Engineer: Which surface does this nanobody cover on its target, a TRAM domain-containing protein from a Dehalococcoidia bacterium?

The target is: MEAILAAAEPYEIHGTRFFRIAWVTADDPDKVSQGRVAREGMYANPQPGDRVEIRVLLGVIDSVTKVEPAKDV

The starting binder is: QVQLQESGGGLVQAGGSLRLSCAVSGSSVGIAAMGWYRQAPGKQREFVASISRSGDTYYRDSVKGRFTISRDNAKNTVYLQMNSLKPEDTAVYYCNALRFTRRALTNIESYWGQGTQVTVSS

This is the structural model for those sequences.
Amino acid sequence: MEAILAAAEPYEIHGTRFFRIAWVTADDPDKVSQGRVAREGMYANPQPGDRVEIRVLLGVIDSVTKVEPAKDV
Amino acid sequence: QVQLQESGGGLVQAGGSLRLSCAVSGSSVGIAAMGWYRQAPGKQREFVASISRSGDTYYRDSVKGRFTISRDNAKNTVYLQMNSLKPEDTAVYYCNALRFTRRALTNIESYWGQGTQVTVSS
């Protein structure tokens, strides 16, 4: 699903690294969703406001990838 | 508290241009992104463009190359330059701000302006 990343906070459980993330779907910024993704499923240097593609597999966030921004002059 | 005020809408011939403005008042601390949405009569509201705090921009495919979102931090204002307008662009355009406070992830707030009408005639 395509979303806007609102927050991404790193944390660790038993040596495994995660991000706790919050997002809104691109077409509905009024509904905030939250979840977690393993560090290897997150792109480098996530920033608030990034446009992302969130893959969910069996109710679990499998990956978060950054949508390439448009180039402005 | 964040307040958003849109301006710049109006009636324009197909192929014409308009620039929308969204002035932000109140605290801008924690705004992660600002964007433009539109809603035509009888349709769902749809994403048009957004600009992140870092300045990255994103567009709906149907407006890419025609619309440009930009920000003037000194004036605390976000703009949408709309070129090559088509009748299908006719809608009420809304400014949105997503605000995040770092005290809790559940403190993400969405703020909306009142909307500005854009009408593109053939």

Analyst: It covers strands bearing small nonpolar residues, including I4, A6, A7, A22 and V24, along with the loop from A26 to D30 and stretches around G49 and P69. Numbering is sequential along each chain, not by an antibody scheme. Every structure here, and every gain, loss or tie, is computed rather than measured.

Engineer: Is T to S at position 106 likely to reinforce the interaction?

Analyst: No, it is predicted to stay as is. This CDR3 threonine only grazes target Q34, and serine makes no steady contact, so there seems little to lose. The starting design remains the parent, meaning the best design so far.

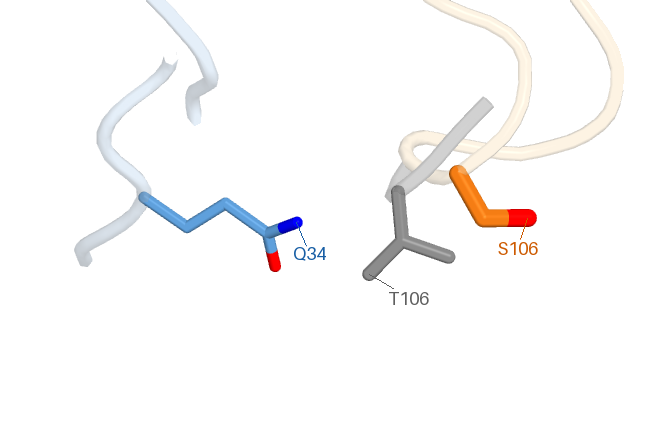
T to S at position 106 beside target Q34, with the old side chain gray, the new one orange and the target blue. The close-ups each come from a single predicted structure, whose polar contacts are dashed; the description keeps to bonds found in a majority of the models.

Engineer: Any binding penalty from L to M at position 105?

Analyst: None predicted, and no bonus either. In CDR3, leucine rests against target A7, E9 and R20. Methionine, also nonpolar but more flexible, keeps these and reaches I21 and A22 without evident benefit. Leucine stays.

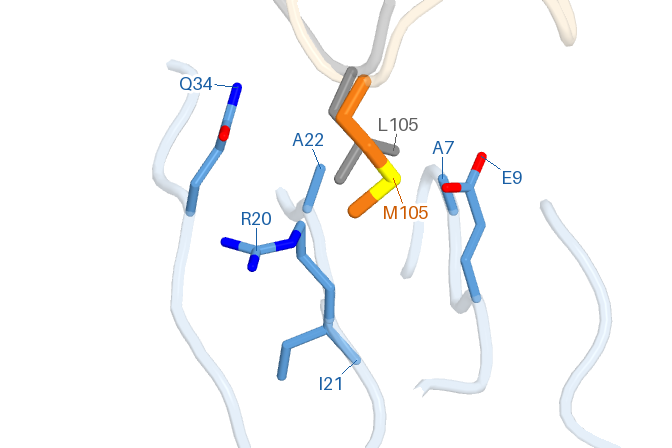
L to M at position 105, with target A7, E9, R20, I21 and A22.

Engineer: Take S to P at position 52, Y to V at 58, N to L at 96 and F to Q at 100 together. Which binds more strongly, variant or parent?

Analyst: The parent, by a wide predicted margin. Its four residues touch, respectively, target G49, the R51/V67/P69 patch, P29 and A7. The variant cannot be placed reliably on the target, so no single change can be blamed. All are dropped.

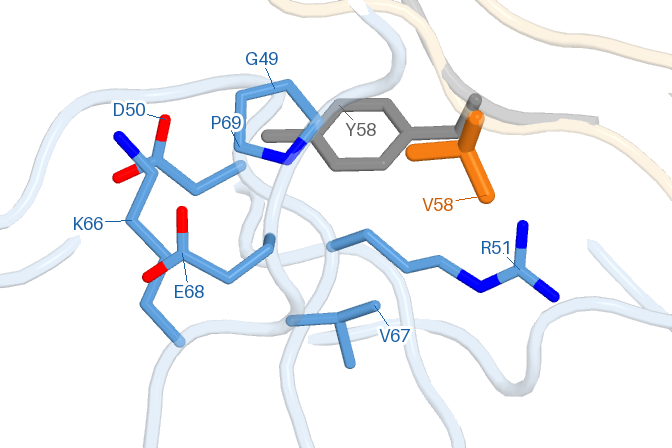
Y to V at position 58, overlaid on the parent's pose, with target R51, V67 and P69.

Engineer: Where does a variant stand with Y to F at position 58, L to S at 98, L to F at 105 and S to G at 110?

Analyst: Far behind the parent in predicted binding. Serine at 98 removes much of the nonpolar surface that meets target I4 and V24, and glycine at 110 has no hydroxyl to offer target P29 or D30. Either could matter, as could the phenylalanines, but the variant's placement is too uncertain to tell.

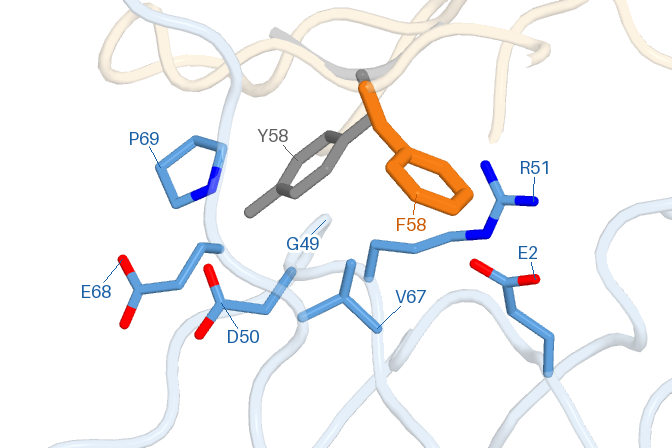
Y to F at position 58, overlaid on the parent's pose, with target R51, V67 and P69.

Engineer: What happens to affinity with R to K at position 53, T to P at 57, L to W at 105 and S to R at 110?

Analyst: Predicted affinity holds steady. Position 53 still just brushes target P48, proline keeps the backbone hydrogen bond to target A70, and tryptophan retains leucine's partners while adding target I21. Arginine trades serine's hydrogen bonds for packing against target P29, D30 and V32. Gains and losses may cancel, and the parent stays.

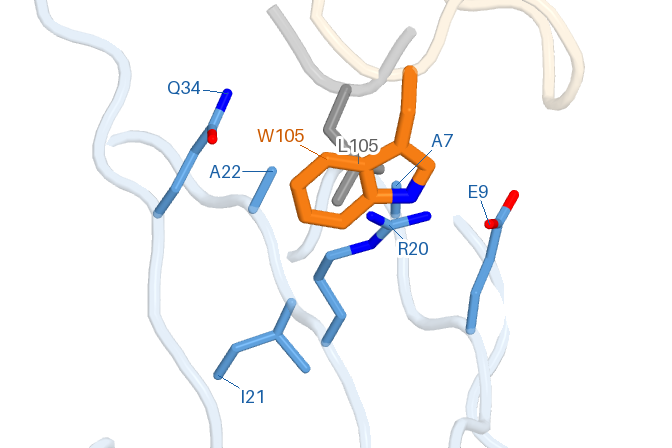
L to W at position 105, with target A7, E9, R20 and I21.

Engineer: Would L to W at position 98 compromise the binder's hold?

Analyst: Yes, the modelled hold weakens. This CDR3 leucine lies against target I4 and V24. Tryptophan keeps both and adds packing and a hydrogen bond to target P29, but binder N96 loses P29 and binder Y37 loses its packing against target D27. The large ring may disturb its neighbours, despite other contacts gained.

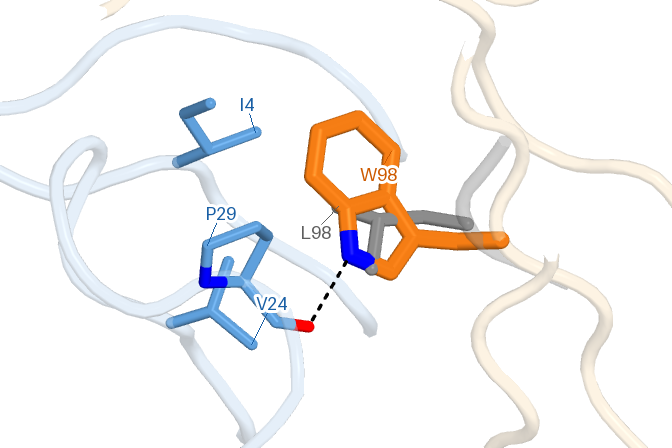
L to W at position 98, with target I4, V24 and P29.

Engineer: Is L to R at position 98 likely to reinforce the interaction?

Analyst: No, it is predicted to undermine it. No dependable pose emerges, but a charge plausibly suits nonpolar target I4 and V24 poorly. With the tryptophan trial, this suggests a site for a medium-sized nonpolar side chain. Leucine stays.

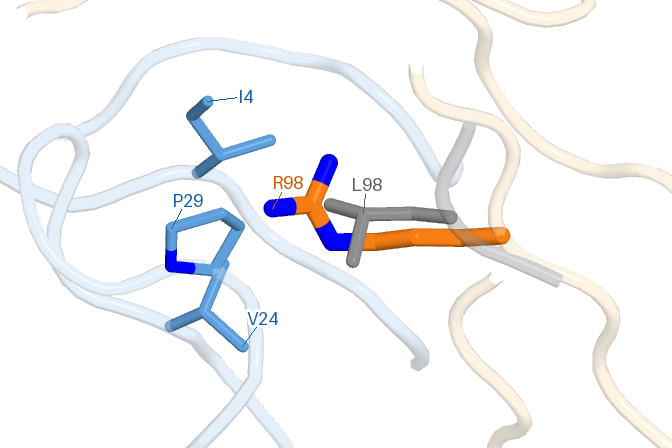
L to R at position 98, with target I4, V24 and P29.

Engineer: Any penalty from T to I at position 57?

Analyst: None is expected, nor any bonus. This CDR2 residue bonds to target A70 backbone to backbone, which isoleucine does too. That may be why the side chain matters little here. The change is not kept.

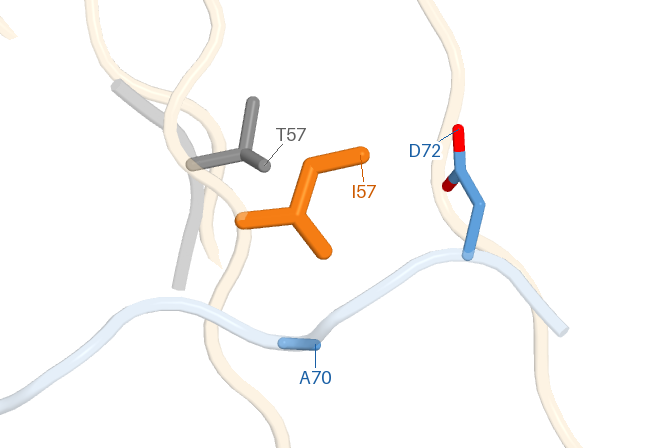
T to I at position 57, with target A70 and D72.

Engineer: Rank Y to H at position 58 against the parent: which binds more strongly?

Analyst: Neither; they look equivalent in the prediction. Histidine meets target R51, V67 and P69 just as tyrosine does, so a smaller flat ring apparently suffices at this CDR2 position. Tyrosine remains.

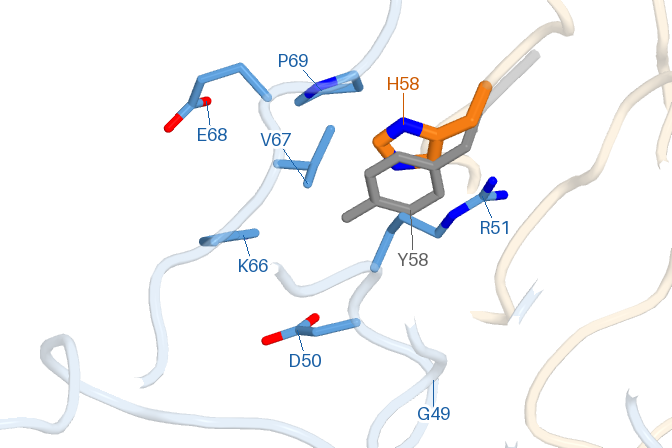
Y to H at position 58, with target R51, V67 and P69.

Engineer: Where does T to A at position 106 stand?

Analyst: Level with the parent in computed binding, so it is not adopted. Threonine skims target Q34, and alanine skims A7 and Q34. As with serine, the position seems peripheral.

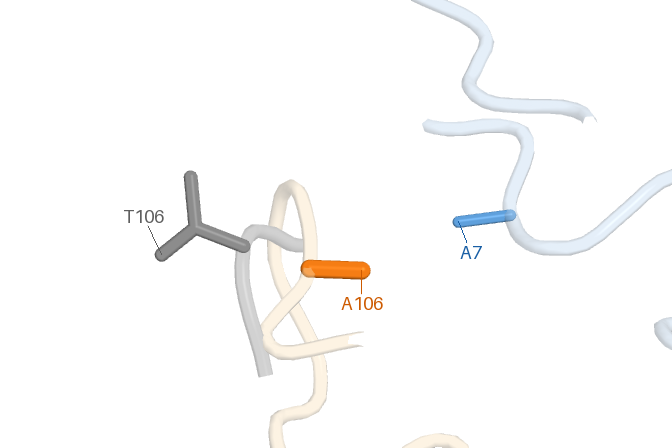
T to A at position 106 near target A7, with the old binder overlaid on the new pose.

Engineer: What happens to affinity with S to T at position 52?

Analyst: It is predicted to hold steady. This CDR2 serine sits against target G49, which threonine hardly reaches. Binder D56 also loses its salt bridge to target K66, and binder L98 loses target V24, while binder F100 shifts from target A7 to A6 and P48. These shifts may offset one another. Serine stays.

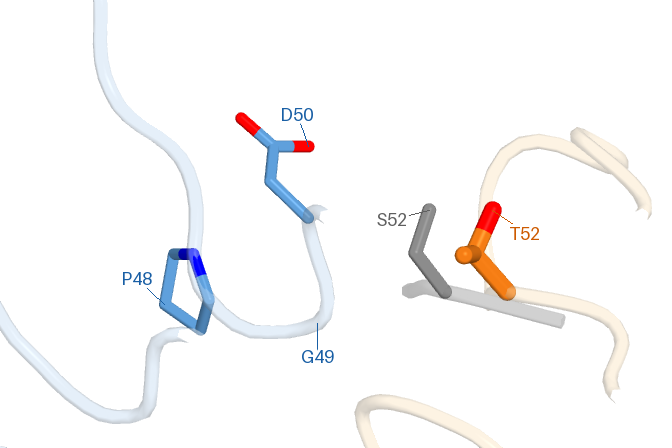
S to T at position 52, with target P48, G49 and D50.

Engineer: Would Y to G at position 59 compromise the hold?

Analyst: Unlikely; the hold is predicted to tighten. Tyrosine in CDR2 leans on target A70, whereas glycine only grazes A70 and V73. However, binder T57 gains a hydrogen bond to the backbone of target V73, and in the binder's framework K64 meets target D72 while G65 bonds to it backbone to backbone. Removing the ring probably lets the target's tail settle closer. This variant becomes the parent.

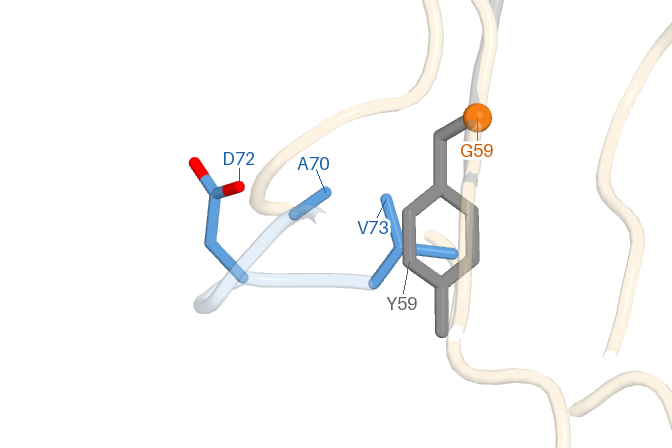
Y to G at position 59, with target A70, D72 and V73.

Engineer: Is L to E at position 105 likely to reinforce the interaction?

Analyst: No, it is expected to undermine it severely. Leucine in this parent covers target A7, E9, R20 and A22, while glutamate keeps only a faint touch on R20. The arginine might look like a salt-bridge partner, but the patch seems to reward nonpolar packing, and target E9 may repel an acid. Leucine is retained.

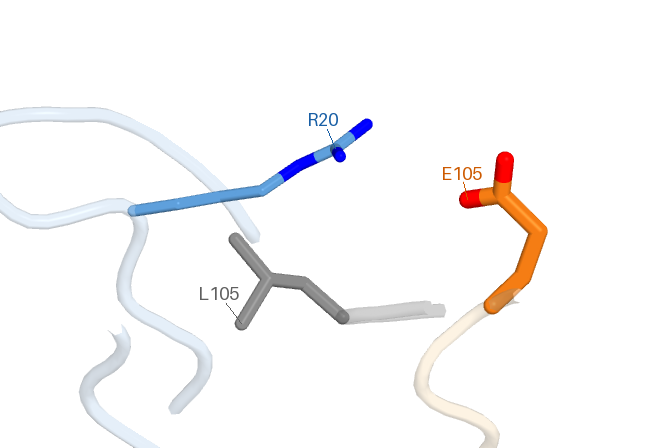
L to E at position 105 near target R20, with the old binder overlaid on the new pose.

Engineer: Any binding penalty from I to V at position 108?

Analyst: None; it is a predicted bonus. Isoleucine in CDR3 contacts target A6, A22 and V32, and valine, one carbon smaller, keeps A6 and V32. It may fit more comfortably, but the contacts do not explain the gain. Valine joins the parent.

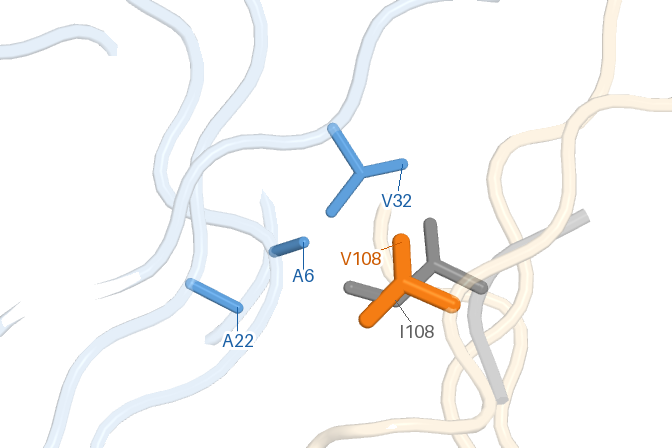
I to V at position 108, with target A6, A22 and V32.

Engineer: Rank this against the parent: A to L at position 33, S to N at 52, T to K at 57 and F to W at 100.

Analyst: The variant is predicted to bind more strongly. Leucine in CDR1 presses against target I4 and G49, which alanine scarcely reaches. Asparagine adds a hydrogen bond to the backbone of target G49, and tryptophan in CDR3 extends from target A7 onto A8 and P48. Lysine keeps the backbone pairing with target A70 and contact with V73, but loses threonine's other hydrogen bonds. No change is isolated, so the credit belongs to the set, and all four carry forward.

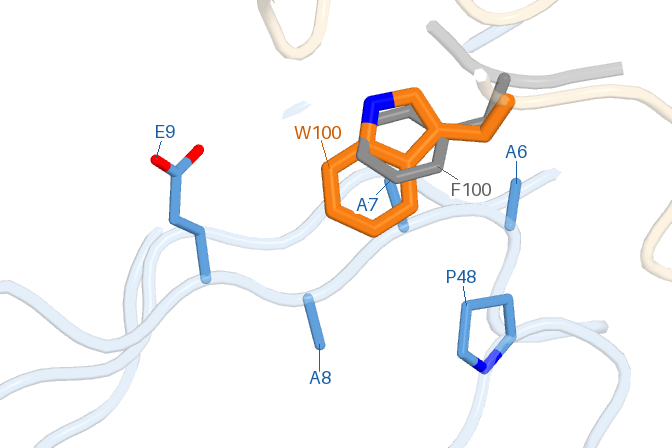
F to W at position 100, with target A7, A8 and P48.

Engineer: Where does L to D at position 105 stand?

Analyst: Far behind the parent in predicted binding. Leucine now spans target A7, R20, I21, A22 and Q34, whereas the short, charged aspartate merely brushes E9 and R20. Binder F47 also loses its backbone hydrogen bond to target D27. As with glutamate, an acid seems unable to replace the packing that methionine and tryptophan preserve.

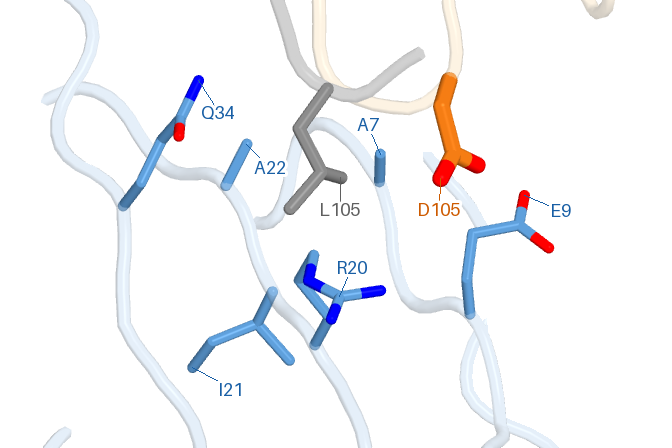
L to D at position 105, with target A7, E9, R20, I21, A22 and Q34.

Engineer: Which design is best overall?

Analyst: The one carrying G59, V108, L33, N52, K57 and W100. It is predicted to bind far better than the start, and its interface is modelled with confidence.

Its sequence is: QVQLQESGGGLVQAGGSLRLSCAVSGSSVGIALMGWYRQAPGKQREFVASINRSGDKYGRDSVKGRFTISRDNAKNTVYLQMNSLKPEDTAVYYCNALRWTRRALTNVESYWGQGTQVTVSS

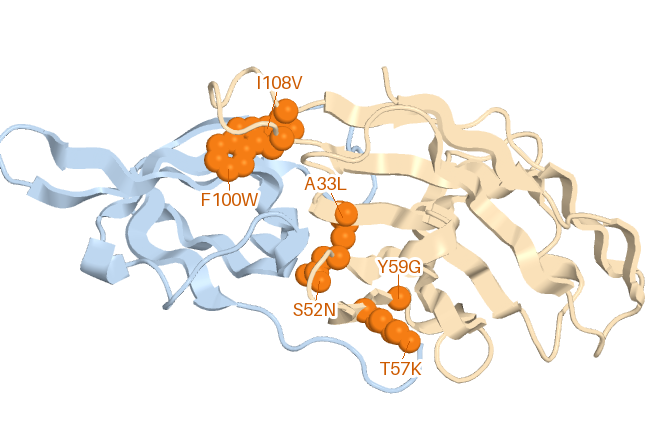
The final complex, with the target pale blue, the binder pale orange and side chains that differ from the start as orange spheres.

Engineer: What does this target want from a binder?

Analyst: The predictions favor nonpolar side chains over its strands: leucine at binder positions 98 and 105, and compact valine at 108. As a set with K57, they also favor binder L33, N52 and W100 around target I4, A7, A8, P48 and G49.

At the target's A26 to D30 loop, binder Y37, F47, S110 and W112 supply hydrogen bonds and R45 a salt bridge, though none is tested alone. Near the target's tail, the favored arrangement has a ring at binder position 58, glycine at 59, and backbone bonds from 57 and 65 to target A70 and D72. Binder position 106 tolerates small replacements.

The changes to avoid, by these predictions, are acids at 105 and tryptophan or arginine at 98. Added bulk is no guarantee of a gain, since at 59 and 108 the smaller side chain is the favored one.